Nanobody edits against a PilZ domain-containing protein

The target is a PilZ domain-containing protein from Bacillaceae: MYYKRNESYRFVFHQPVAGKLTRSETYSKVTTDVEVLDVSNQGAKLFCPNTVNLKKHTNIFLSFRLNTALFQAAGVIVWIKKYPRSCELGVHLNTDEEYKESMTRELKQIAKKATKNK

The starting nanobody, numbered sequentially rather than by an antibody scheme: QVQLQESGGGLVQAGGSLRLSCAVSGITFSDISMYWYRQAPGKQRELVAIIYKDGRTRYADSAKGRFTISRDNTKNTVYLQMDNLKPEDTAVYYCNAWLDIDEYWGQGTQVTVSS

Backbone model:
């Protein structure tokens, strides 16, 4: 089944991709563990294994690793789906051309491994 | 100040087992999640397993059913039990941790699986 969106293409991961989500609260920064479920040039879908006070429109900073490369971007939560002990998040990320070029390179390598392991 | 030190690597025949350890110092161990990665010669580093600070675990498909990650908060140590080892498991294994957005790596331990 083909799902058509804007021009953005999403890459869905089938292996865990570890990351950290940081947001500012009134008097402190709050960081939580996430897994990156999919990515595009301007966004990501995240899984948060812990329930935390996350709200739509919250400004965030996302850090995650693909292979050996570290990706970091500021962004905003655009949707949340809550579960009893976890949640899923959609985020829009502020990315530049270097981020996009590095992402393409790393995703190509991951796609090769997925084909080989199949 | 934060230090991660792997141990337990070595040479083992296919079908054998090894247990890796990663001792952590310079940080409150119960506050962090721990990760195992591996890197085979000429390959990119890949995630093998995660253990969150609350004890829940996640595995790459290549590790499921054969590897078990665990932690002992009284010894500030994370473990990777590797069973039914295969030659494709040959790699340098690294433990990894984050404190906030700061990332820390151990120096790695070599695992070699002979056919």

Nothing here has been assayed, so every structure and every effect on binding is a model's prediction.

1. What do D54Q, R58S and D100V do together to the starting design? They are expected to help, and all three carry forward in the new incumbent. In CDR2, D54 only grazes target N50, whereas Q54 rests against it and forms a hydrogen bond. S58 replaces the arginine's packing and salt bridge with a hydrogen bond to the same target residue, E35. In CDR3, position 100 gives up a salt bridge to target K29 and a hydrogen bond to T31, and the valine packs against target K20, T31 and F61, which plausibly suit a small nonpolar group. Elsewhere, binder Y35 shifts its hydrogen bond from target D33 to K20 and binder W98 gains target A18 and G19, while binder R56 and W105 lose their links to target N50 and R65, respectively. No single edit can take the credit.

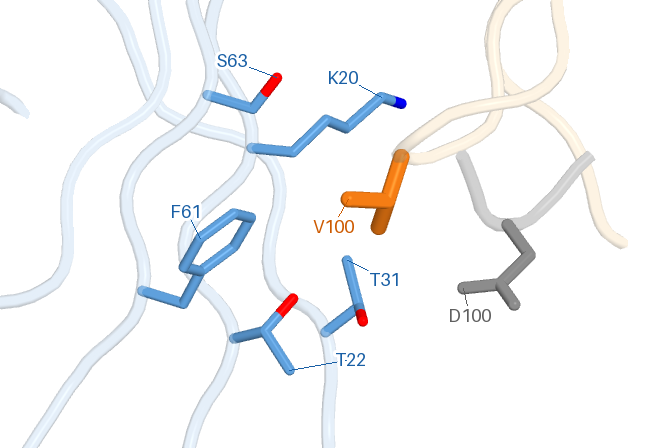
D100V with the old binder laid onto the new pose, showing the old side chain in gray, the new in orange and target residues, including K20, T31 and F61, in blue. The close-ups each come from a single predicted structure, whose polar contacts are dashed; the discussion ignores those that don't recur across predictions.

2. How does V100I, in CDR3, compare with the incumbent? It is expected to hurt, so valine stays. Isoleucine still meets target K20 and T31 but loses F61, and hydrogen bonds from binder Y35 to target K20 and from binder D61 to target Q15 disappear. The extra carbon may nudge the binder out of its close fit.

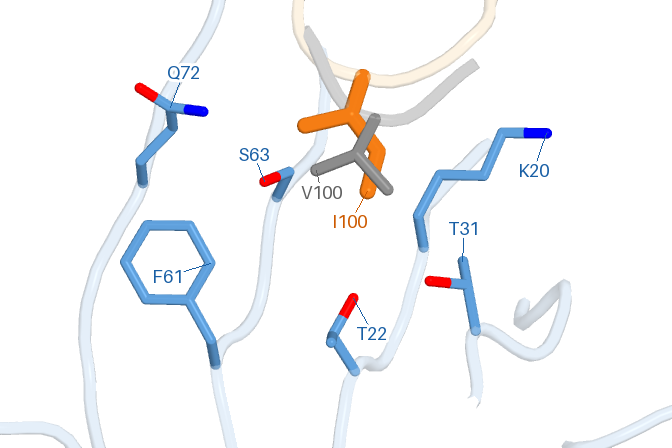
V100I beside target K20, T31 and F61.

3. What follows from Y35H in CDR1? This edit is expected to hurt badly and is dropped. The tyrosine lies against target A18 and hydrogen-bonds to K20; with histidine, the binder cannot be placed reliably, so there are no new contacts to read. The shorter side chain probably cannot serve both partners.

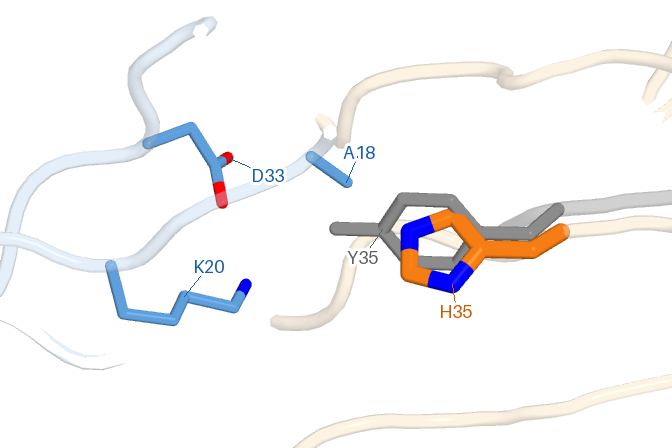
Y35H with target A18, K20 and D33.

4. Does I50L, in CDR2, make a difference? It is expected to hurt greatly, and isoleucine remains. I50 only brushes target P16, A18 and E35, yet the leucine candidate has no dependable binding arrangement. Such light contacts do not explain the result, though the altered branching could disturb neighbouring binder side chains.

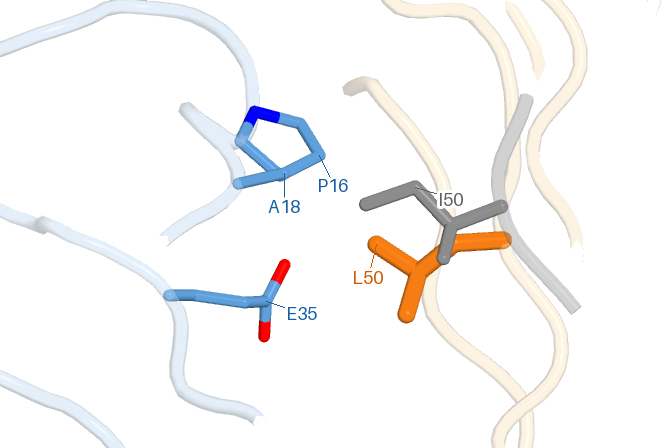
I50L near target P16, A18 and E35.

5. How does W98Y fare in CDR3? The swap is expected to hurt severely and is not kept. W98 spreads over target A18, G19, K20, S63, F64 and L70, with a backbone hydrogen bond to K20. Tyrosine leaves the complex uncertain, suggesting that a single ring covers too little of this patch, which is formed mostly by strands.

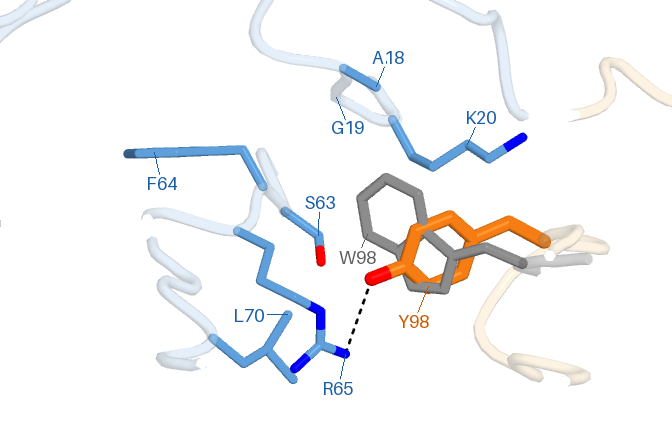
W98Y among target A18, G19, K20, S63, F64 and L70.

6. What happens when S33R and Y52A accompany W98Y? The combination is expected to hurt badly, leaving the incumbent in place. S33 in CDR1 hydrogen-bonds to target D33, while Y52 in CDR2 lies against target D33 and P49 and hydrogen-bonds to E35. No reliable complex emerges to show whether arginine could pair with the aspartate. Since W98Y is already damaging alone, this candidate says little about the other edits.

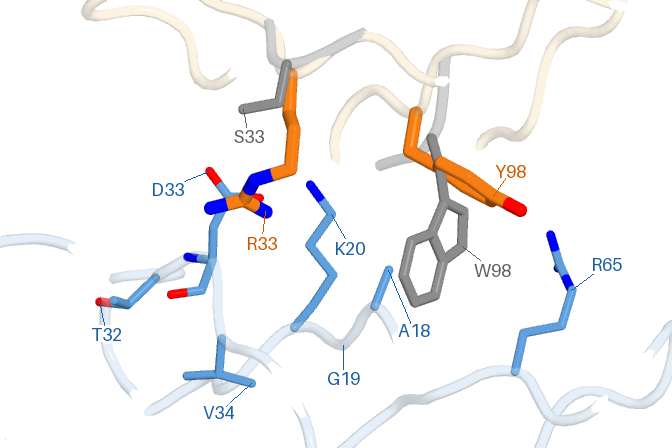
W98Y and S33R laid onto the earlier design's pose, with target A18, K20, D33 and R65.

7. What is the effect of W98Q? It is expected to hurt greatly, so tryptophan stays. Glutamine offers a flexible polar amide where the broad ring covers target A18, G19, S63 and F64, and the binder's position becomes unclear. Together with the tyrosine result, this points to a need for a large, flat surface.

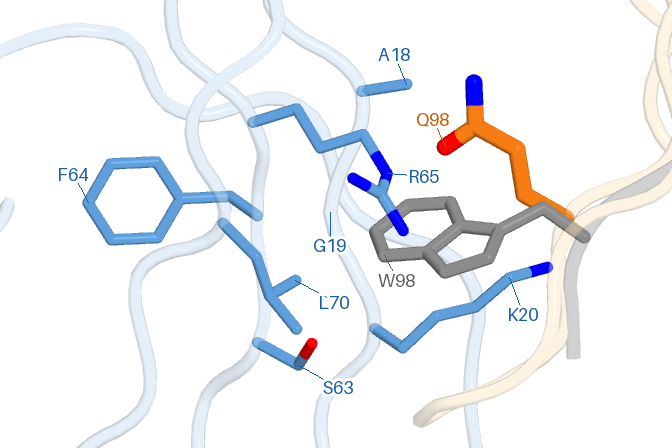
W98Q facing target A18, G19, K20, S63 and F64.

8. Where do Y52L, R56G and I101L leave the design? Together they are expected to hurt severely, and none is retained. Leucine lacks the hydroxyl that Y52 offers target E35, and glycine removes the CDR2 side chain lying against target F47 and P49. I101, in CDR3, merely skims target Q72. Without a trustworthy structure for the candidate, the harm cannot be divided among the edits.

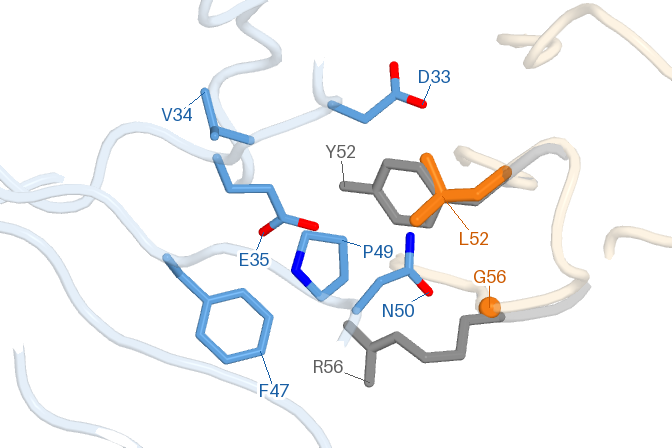
Y52L and R56G laid onto the earlier design's pose, near target D33, E35, F47 and P49.

9. What does R56S do on its own? It is expected to help, and S56 joins the incumbent. Arginine leans on target F47 and P49 and hydrogen-bonds to the P49 backbone, whereas serine hardly reaches P49. Losing contacts does not explain a gain; one possibility is that holding a long, flexible arginine in place costs more than it returns.

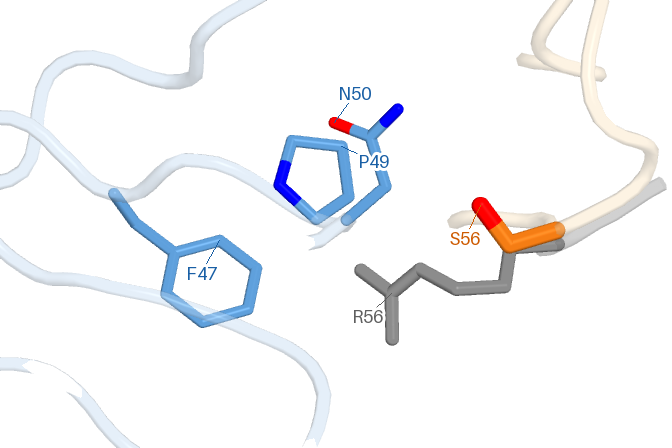
R56S beside target F47, P49 and N50.

10. How does the incumbent respond to S33H? The edit is expected to hurt badly and is set aside. Serine's small hydroxyl group hydrogen-bonds to target D33, while the histidine candidate finds no convincing placement. Histidine can also donate a hydrogen bond, so its bulk or geometry is the likelier problem.

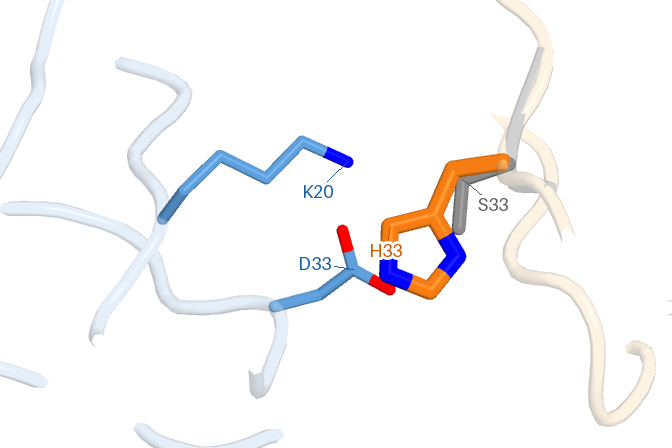
S33H laid onto the earlier design's pose, with target K20 and D33.

11. What comes of combining S33N, Y52W and Y59F? This set is expected to hurt greatly, and the incumbent stands. It alters the serine bonded to target D33, enlarges the ring lying on target D33, E35 and P49, and removes the hydroxyl from a CDR2 tyrosine that just brushes target P16. The resulting complex is uncertain. Crowding near target D33 is plausible, but no edit is isolated.

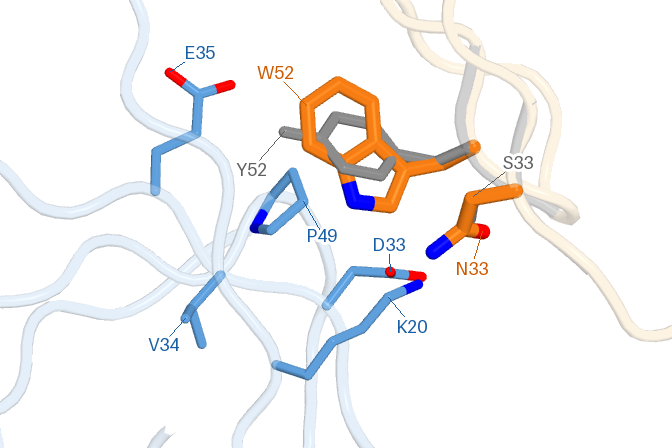
Y52W and S33N laid onto the earlier design's pose, with target K20, D33, E35 and P49.

12. How does Q54S, in CDR2, turn out? It is expected to hurt severely, so glutamine remains. In the incumbent, Q54 rests against target N50; with serine, no clear binding mode is found. Serine may be too short, but the starting aspartate scarcely reaches N50 either, so this contact does not fully explain so large a loss.

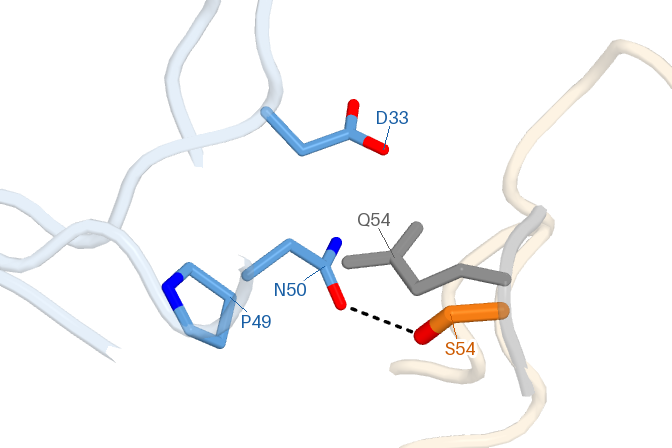
Q54S near target D33, P49 and N50.

13. What about S33G, Y52W and Y59G together? They are expected to hurt badly and are discarded. The edits remove the hydroxyls that bond to target D33 and E35, along with the ring near target P16, and the binder has no settled position. The glycines might also loosen the backbone, although their effect cannot be separated from that of tryptophan.

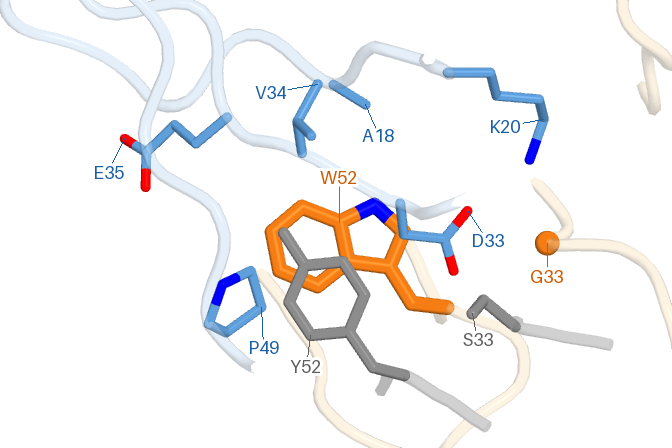
Y52W and S33G with target K20, D33, E35 and P49.

14. What does Y52M do alone? It is expected to hurt greatly, and tyrosine stays. Y52 lays its ring against target D33, E35 and P49 and hydrogen-bonds to E35. Methionine has neither a rigid ring nor a hydroxyl, which may be why this candidate cannot be positioned with confidence.

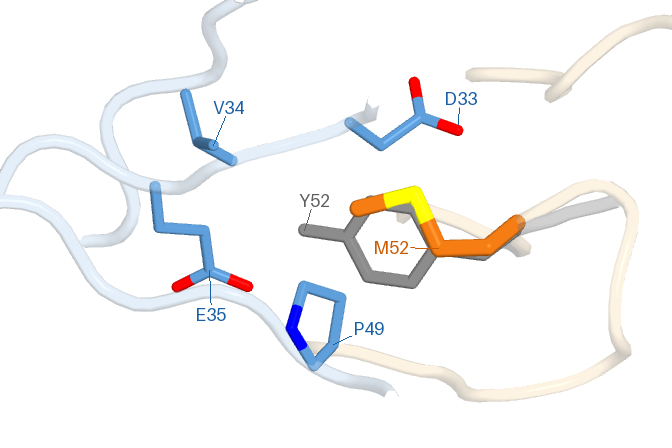
Y52M laid onto the earlier design's pose, beside target D33, E35 and P49.

15. How does Y59W compare with the incumbent? The edit is expected to hurt severely and is not adopted. Y59 makes only glancing contact with target P16, yet tryptophan leaves the complex unresolved. The contacts offer no explanation, though a larger ring might disturb the binder's own packing around CDR2.

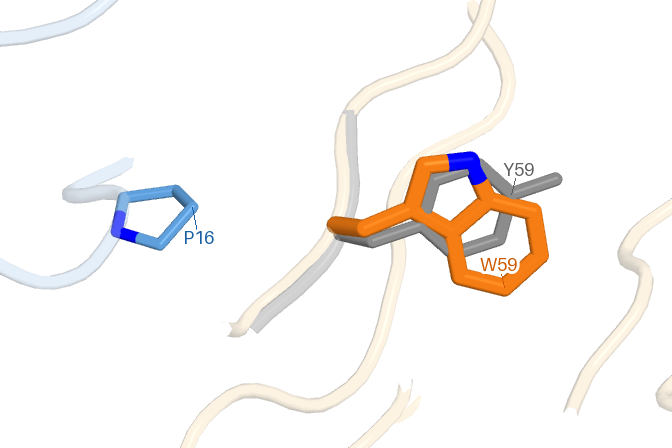
Y59W next to target P16.

16. What results from S56R, V100D and I101E? The trio is expected to hurt badly, so nothing changes. In the incumbent, S56 grazes target P49, V100 sits against target T31, and I101 has no lasting target contact. The candidate yields no credible arrangement. R56 and D100 both occur in the starting design, which does form a modelled interface, so I101E or the adjacent negative charges may be involved, but neither is tested separately.

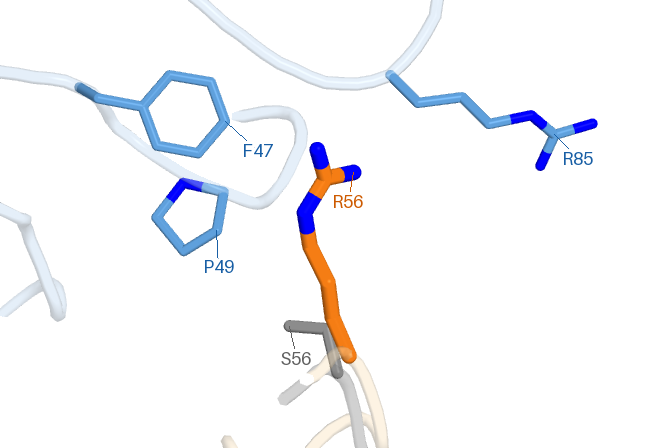
S56R with target F47, P49 and R85.

17. What follows from E103D in CDR3? It is expected to help greatly, and D103 enters the incumbent. Aspartate keeps the salt bridge that glutamate makes with target R65, while binder Y37 in the framework and N96 in CDR3 gain hydrogen bonds to that arginine. The shorter acid probably holds R65 where these neighbours can also reach it.

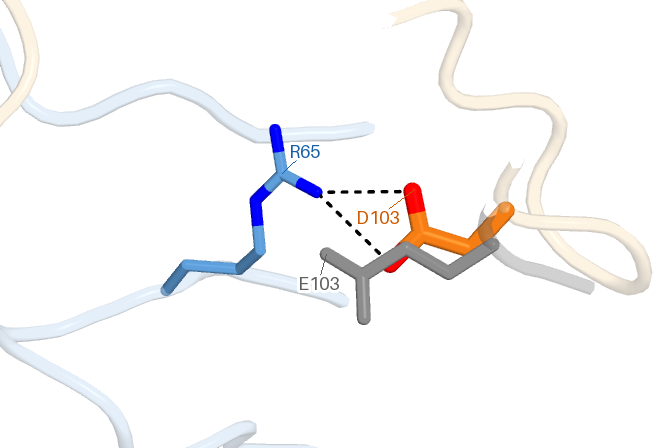
E103D beside target R65.

18. How does Y52F fare? It is expected to hurt greatly, so tyrosine is retained. Phenylalanine still lies against target D33 and P49 but loses both the packing and the hydrogen bond with E35. Binder Y35 also loses its hydrogen bond to target K20, and added packing by binder W98 on target L70 and binder V100 on target T31 does not compensate. Because only the hydroxyl is removed, its bond to E35 appears to be an important anchor.

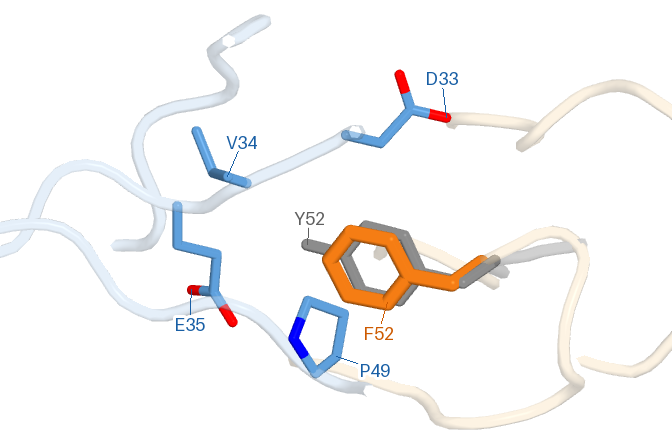
Y52F with target D33, E35 and P49.

The best design overall is candidate 17, which carries D54Q, R56S, R58S, D100V and E103D. Its interface is modelled with confidence, and it is predicted to bind far better than the starting nanobody.

Its sequence: QVQLQESGGGLVQAGGSLRLSCAVSGITFSDISMYWYRQAPGKQRELVAIIYKQGSTSYADSAKGRFTISRDNTKNTVYLQMDNLKPEDTAVYYCNAWLVIDDYWGQGTQVTVSS

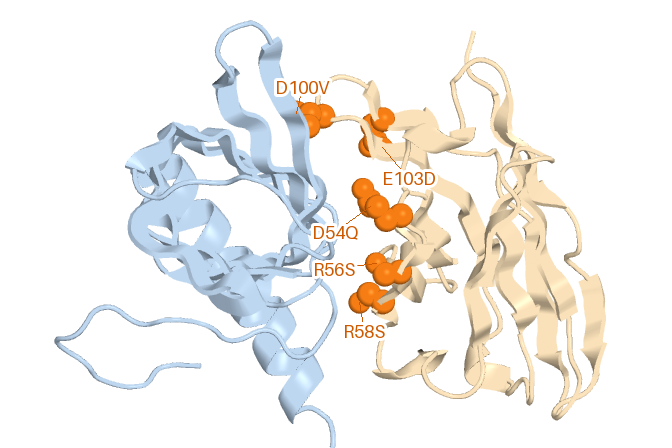
The whole final complex, with the target pale blue, the binder pale orange and the side chains that differ from the start as orange spheres.

Against this target, the predictions favor a broad tryptophan at binder position 98, covering the strand surface at target A18 to K20 and S63 to R65. They favor a short acid at binder position 103, paired with target R65 and supported by binder Y37 and N96. They also favor well-placed hydroxyls on the binder: tyrosine at 52 for target E35, tyrosine at 35 for target K20, and a small serine at 33 for target D33.

Around these anchors, the binder is predicted to do better with serine than arginine at 56, glutamine than serine at 54, and valine than isoleucine at 100. Serine at 58 is supported only as part of a combined change. The predictions argue against smaller side chains at binder positions 35 and 98, histidine at 33, and loss of the hydroxyl at 52. They also discourage I50L and Y59W, so even a conservative edit at a lightly contacting position should not be assumed harmless.